Client: The target is the aminoacrylate peracid reductase RutC from Burkholderiaceae, with this sequence: MDSEISNLSGACADAAGNVKAIKTGLPESPTQLFEWAVLGNGMLYTAQIPIGPDGAVVAGGIEEQARQVFENLQQTLAAAGASSRDVAQILIYVMDRAWLPAVNAVYRQHFSAPFPNRASVVVAGLAREEMLIEIVAYACPVLQAHERLRA

The starting minibinder is: GKEPTPEELEERRNMNAAVVEYFAAKKEYELRKKAAKDSPKEKAEMEKKKAEMEAAKKKLDEAIEKNKRQ

Predicted complex (target, then binder):
Amino acid sequence: MDSEISNLSGACADAAGNVKAIKTGLPESPTQLFEWAVLGNGMLYTAQIPIGPDGAVVAGGIEEQARQVFENLQQTLAAAGASSRDVAQILIYVMDRAWLPAVNAVYRQHFSAPFPNRASVVVAGLAREEMLIEIVAYACPVLQAHERLRA
Amino acid sequence: GKEPTPEELEERRNMNAAVVEYFAAKKEYELRKKAAKDSPKEKAEMEKKKAEMEAAKKKLDEAIEKNKRQ
């Protein structure tokens, strides 16, 4: 009954139906259980954490981590044929309410009116103990809709 | 809705290409910077990659300016 499906572990990752992984250029490990970004039904789904190119959480406080998180988002958006203009919603999770002004200072370097919808949430913890911030973003990549006409 | 013009789409493509180039150069520079921390032999290569990153950043800044307000 399921013999052909049971052999899909590697091929299934490459052949997911309506959901396609985006190669972002962010560091990956062979054991990670997630994609940095996927496209499904014209929407980009992504989560970003403050890792540098070696995959480690960057040193420094909230200012350095926010800068890195939003740079990682910018890289991911570009890889998906999108820019900050295409972000429909962003969720910002921080370990301390007092850090939101520093996050906002970085945020306004990446977004201008019309702004995405946004929620900011203070959380009790994030996946790595060093993390002070994580973001989730949803975007509608305009270049993905038009790239078919060029190719 | 509002559809972007062909000219706006081309400007976005140019900006996206500049973003990709900049982050590739930045990644290379940062990895070489880490390798050069205790290695004088790596310092020259780090400086070369820094210059490449700075050139890519200039291209990106120009693309951003062209995309500003249209």

Consultant: All the structures and binding effects we discuss are predicted by computation, not measured in a laboratory.

Client: The first trial changes the binder by M15Y/K57D. What do those residues touch beforehand?

Consultant: M15, in the first helix, grazes target S83, and K57, in the second, has no lasting contact. With the changes, predicted affinity is much higher, so both carry forward. Y15 rests against S83 and hydrogen-bonds to target Q74, while D57 makes a salt bridge and a backbone hydrogen bond with target R85. An aromatic hydroxyl and a complementary charge could each help, but their shares are unknown.

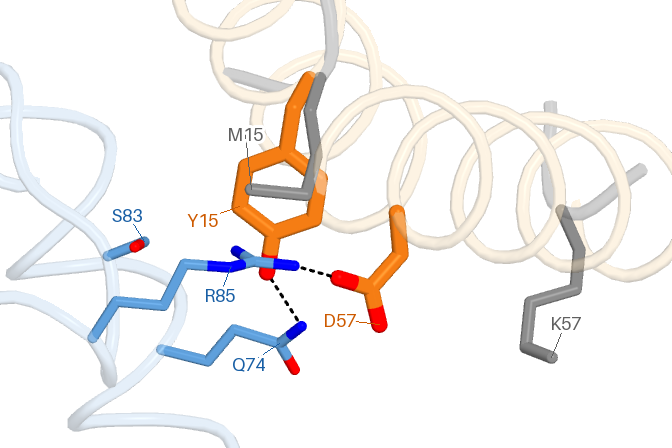
M15Y/K57D near target Q74, S83 and R85, with old side chains gray, new ones orange and target residues blue. Only one of the repeated predictions is pictured each time, with dashes for its possible hydrogen bonds; the text follows the consensus of the predictions, so the two can differ.

Client: What about N16P/V19A on that design?

Consultant: Both sit in the first helix against target A78. N16 also hydrogen-bonds to its backbone, and V19 touches target Q74. This variant is a far poorer predicted binder and is dropped. No reliable bound arrangement emerges, so contacts cannot show which change matters.

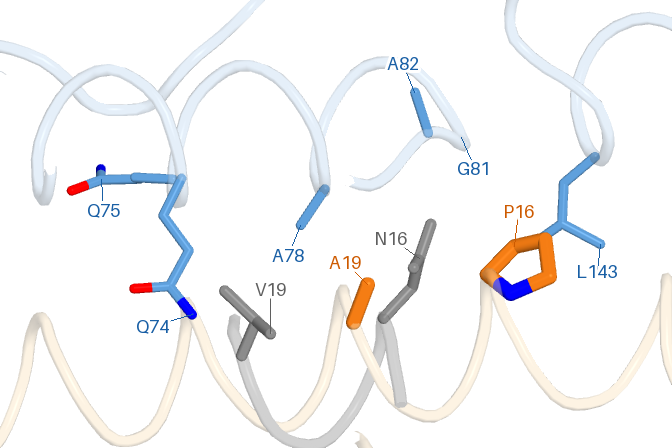
N16P/V19A laid onto the earlier pose, near target Q74, A78, G81 and A82.

Client: And N16P/E54Q?

Consultant: N16 again starts against target A78, while the binder's E54, in the second helix, has no regular partner. Predicted binding is greatly reduced, and we keep the first trial's design. The placement is too uncertain to supply a reason.

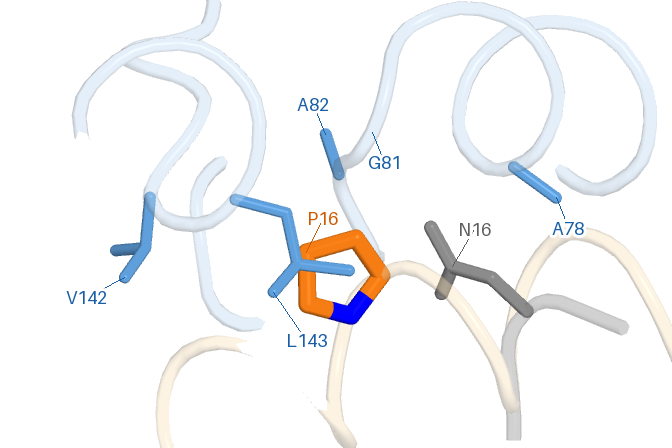
N16P laid onto the earlier pose, near target A78, G81 and A82.

Client: How does N16F/F23P fare?

Consultant: It replaces N16 along with F23, whose ring lies against target E71, Q74 and Q75. The pair comes out far behind in the prediction, with no trustworthy complex, and is discarded. Losing that ring or putting proline in mid-helix could be costly, as could extra bulk at 16.

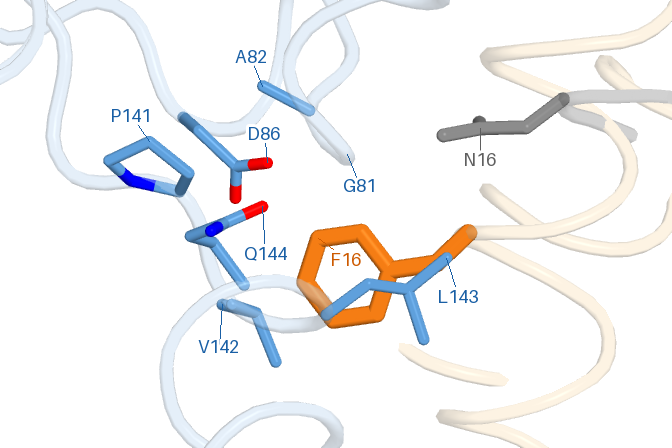
N16F laid onto the earlier pose, near target G81, A82, V142 and L143.

Client: Next is N16P/K49R.

Consultant: N16 has its hydrogen bond to target A78, and K49, in the second helix, makes no consistent contact. Predicted affinity is much lower, so neither change stays. The binder cannot be placed with confidence, which leaves the cause open.

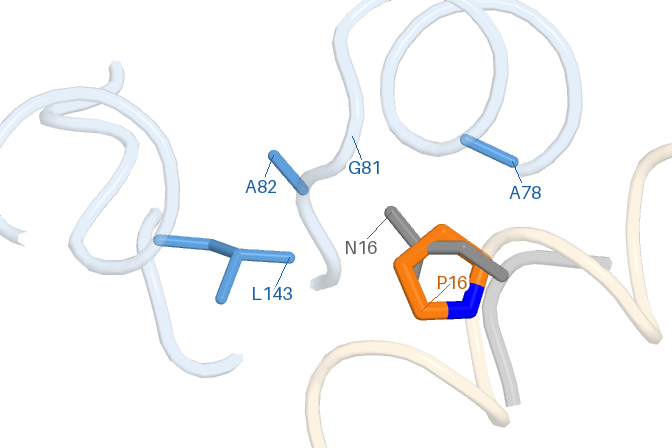
N16P near target A78, G81, A82 and L143.

Client: What happens with K34M/K49R?

Consultant: K34, late in the first helix, forms a salt bridge with target D54, whereas K49 has no partner. The combination is predicted to weaken binding sharply and is set aside. Methionine cannot make that bridge, but with no dependable structure and two changes, I cannot blame its loss.

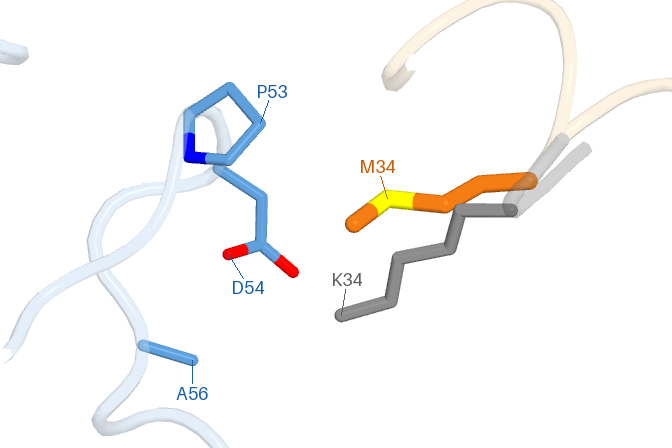
K34M near target P53, D54 and A56.

Client: And N16P/E21K?

Consultant: N16 contacts target A78, while its helix neighbor E21 has no stable hold on the target. This is a much poorer predicted binder, again without a credible pose to explain it. The best design so far remains the first trial's.

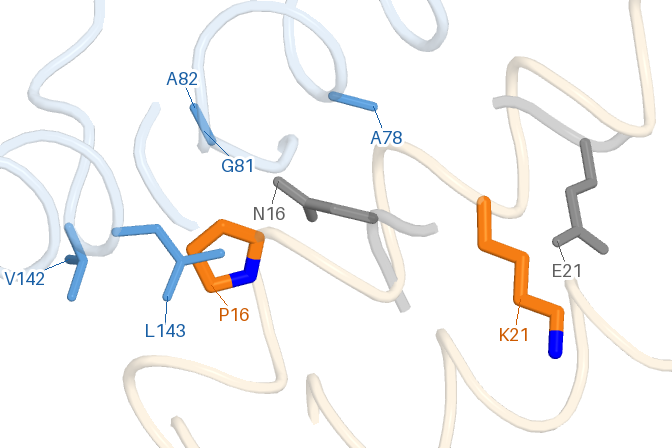
N16P/E21K laid onto the earlier pose, near target A78, G81, A82 and L143.

Client: What does E3S/L60Y do?

Consultant: E3, in the opening loop, hydrogen-bonds to target H146, and L60, in the second helix, leans on target R85. Predicted binding is reduced, so both are rejected. S3 loses the bond, and Y60 only brushes target S83. Other contacts rearrange, and the binder's R12 loses its salt bridge with target D86. These losses probably outweigh new packing, such as the binder's I64 against R85.

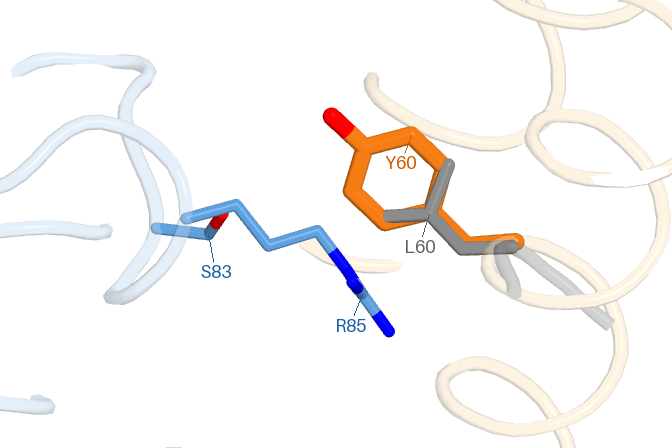
L60Y near target S83 and R85.

Client: How about K26M/K34R?

Consultant: These first-helix lysines both form salt bridges, K26 with target E71 and K34 with target D54. The variant falls far behind in the prediction and is not kept. Arginine preserves the charge and methionine does not, making K26M a plausible suspect, but there is no convincing complex to check.

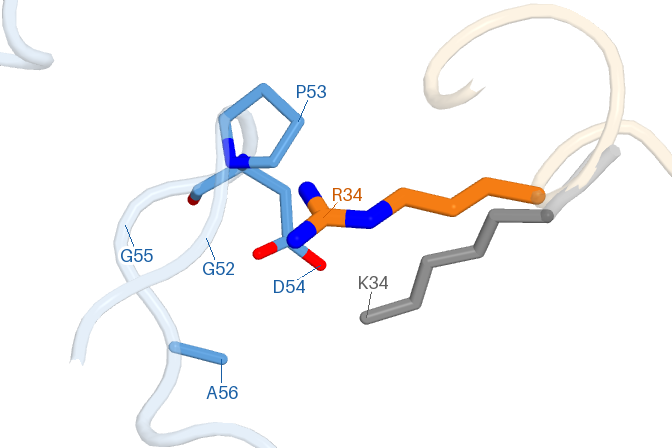
K34R laid onto the earlier pose, near target P53, D54 and G55.

Client: What comes of N16P/A36G?

Consultant: N16 is still bonded to the backbone of target A78, and A36 sits in a binder loop without steady contact. Predicted affinity is higher, making this the best design so far. P16 nestles against target A78, G81 and A82, and the binder's V20 gains contact with A78. Proline's compact ring may suit these small residues. Yet N16P fares badly with its earlier partners, and G36 has no lasting target contact, so contacts do not explain why this pairing differs.

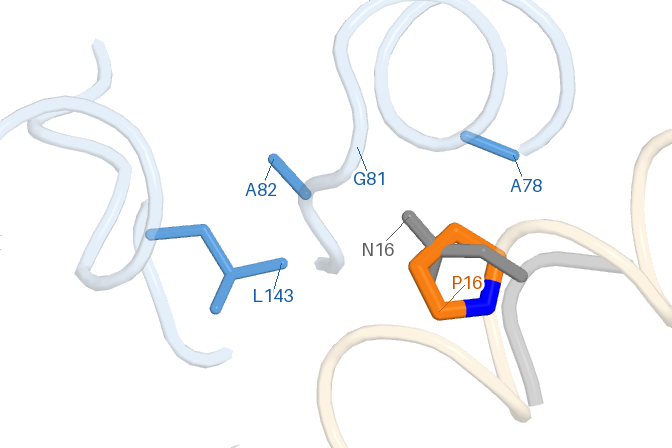
N16P near target A78, G81, A82 and L143.

Client: From there, what about R12M/Y15F?

Consultant: R12, in the first helix, bridges to target D86 and lies against target V142 and L143. Y15 touches target S83 and hydrogen-bonds to target Q74. The changes are predicted to weaken binding greatly and are dropped. M12 and F15 keep the packing but lose both polar bonds, suggesting that at least one bond matters and nonpolar contact cannot replace it.

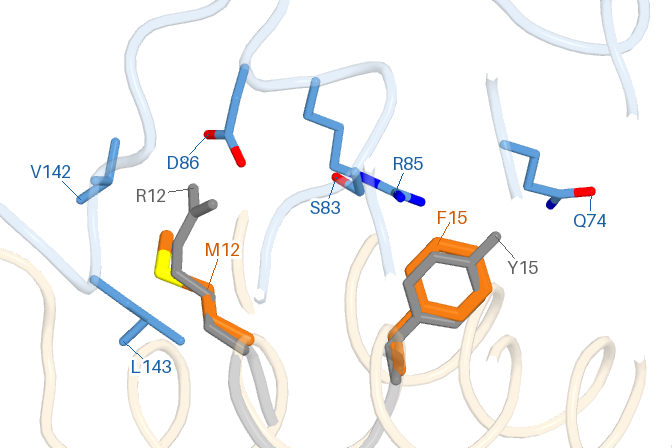
R12M/Y15F near target Q74, S83, D86, V142 and L143.

Client: And E7D/K34A?

Consultant: E7, early in the first helix, has no regular contact, and K34 pairs with target D54. Predicted binding is essentially unchanged, and the changes are not adopted. Neither new residue engages the target. The D54 bridge therefore seems dispensable here, and its loss alone is unlikely to explain the earlier results at 34.

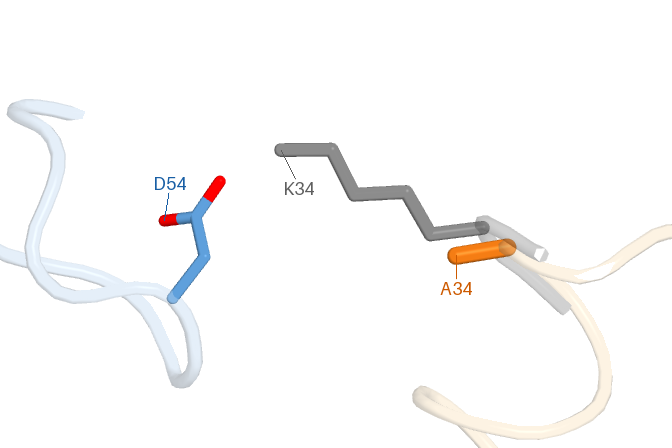
K34A near target D54.

Client: What is the effect of L31Y/M53L?

Consultant: L31, in the first helix, rests on target P53, and M53, in the second, skims target Q74. Predicted affinity is far lower, so we keep the originals. L53 still only skims Q74, but Y31 loses P53, the binder shifts, and its V20 leaves target A78. Tyrosine may fit the proline less well than leucine does, though M53L could also disturb the binder's own packing.

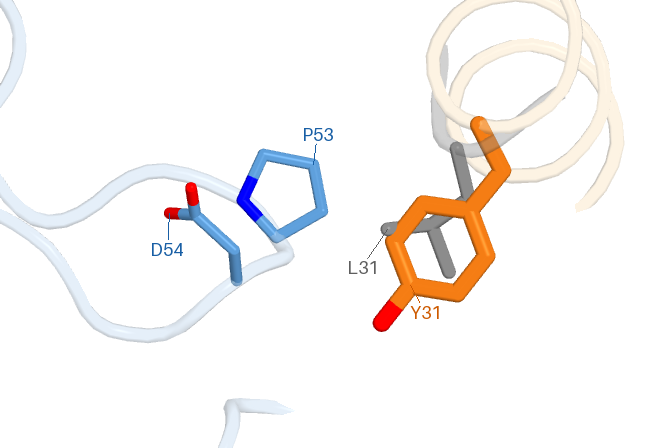
L31Y near target P53 and D54.

Client: How does V19A/E30L compare?

Consultant: Both are in the first helix, V19 against target Q74 and A78, and E30 against target P53. This pair comes out ahead in the prediction and becomes the best design so far. A19 now makes only slight contact with A78, while L30 keeps P53. Leucine plausibly suits that nonpolar ring better than glutamate, and alanine favors a helix, but neither change is tested alone.

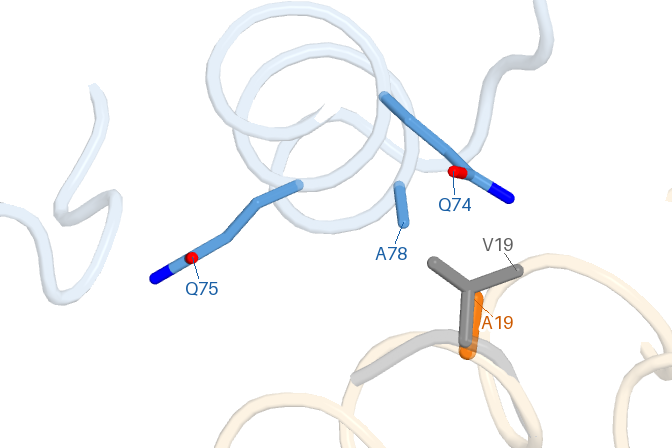
V19A near target Q74, Q75 and A78.

Client: What about E3A/F23N on that design?

Consultant: E3 now only grazes target H146, and F23 covers target Q74 and Q75. The result is a much poorer predicted binder, which is discarded. A3 has no steady contact. N23 touches Q75 and hydrogen-bonds to Q74, but the binder's Y15 loses its own bond to Q74. A small amide is probably a poor substitute for the ring and that bond.

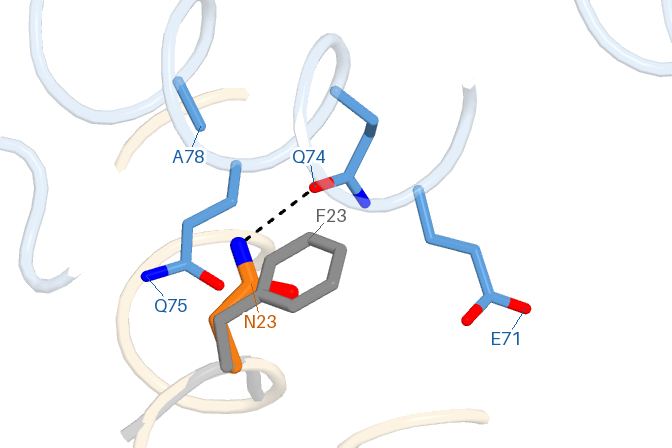
F23N near target E71, Q74, Q75 and A78.

Client: And L9W/A19I?

Consultant: L9, in the first helix, lies against target H146, and A19 hardly reaches target A78. Predicted binding is reduced, so neither is retained. W9 spreads over target V142, L143 and H146, and I19 contacts target Q74 and A78. However, the binder's R12 loses L143 and its Y15 loses the Q74 bond. The larger side chains may displace more useful neighbors.

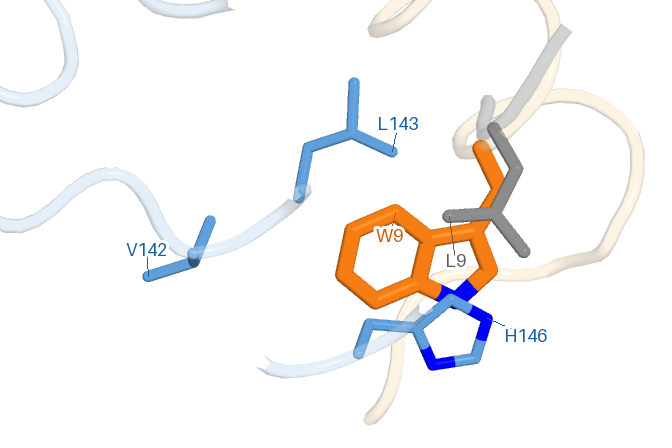
L9W near target V142, L143 and H146.

Client: Which design is best overall?

Consultant: The one carrying M15Y/N16P/V19A/E30L/A36G/K57D. It is a far better predicted binder than the start, with a confidently modelled interface. Its sequence is: GKEPTPEELEERRNYPAAAVEYFAAKKEYLLRKKAGKDSPKEKAEMEKKKAEMEAADKKLDEAIEKNKRQ

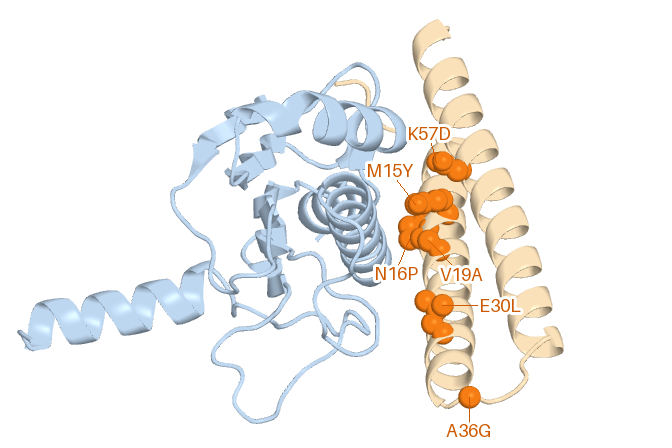
The whole final complex, with the target pale blue, the binder pale orange and side chains that differ from the start as orange spheres.

Client: So what does this target want from a binder?

Consultant: The predictions favor a long helix combining snug packing with specific polar bonds. On it, R12 pairs with target D86, Y15 offers its hydroxyl to target Q74, and aromatic F23 covers target Q74 and Q75. Compact residues at 16, 19 and 20 suit the area around target A78, although proline at 16 is favored only in designs with G36. Leucines at 30 and 31 meet target P53.

The binder's K26 pairs with target E71 and its R13 with target E147, while its lysine at 34 appears optional. On the second helix, acidic D57 and D61 join L60 around target R85.

The predictions argue against removing the polar groups at binder positions 12 and 15 together, replacing the ring at 23, or adding bulk at 9, 16, 19, 31 or 60. Because the changes all come in pairs, these preferences for individual positions remain inferences.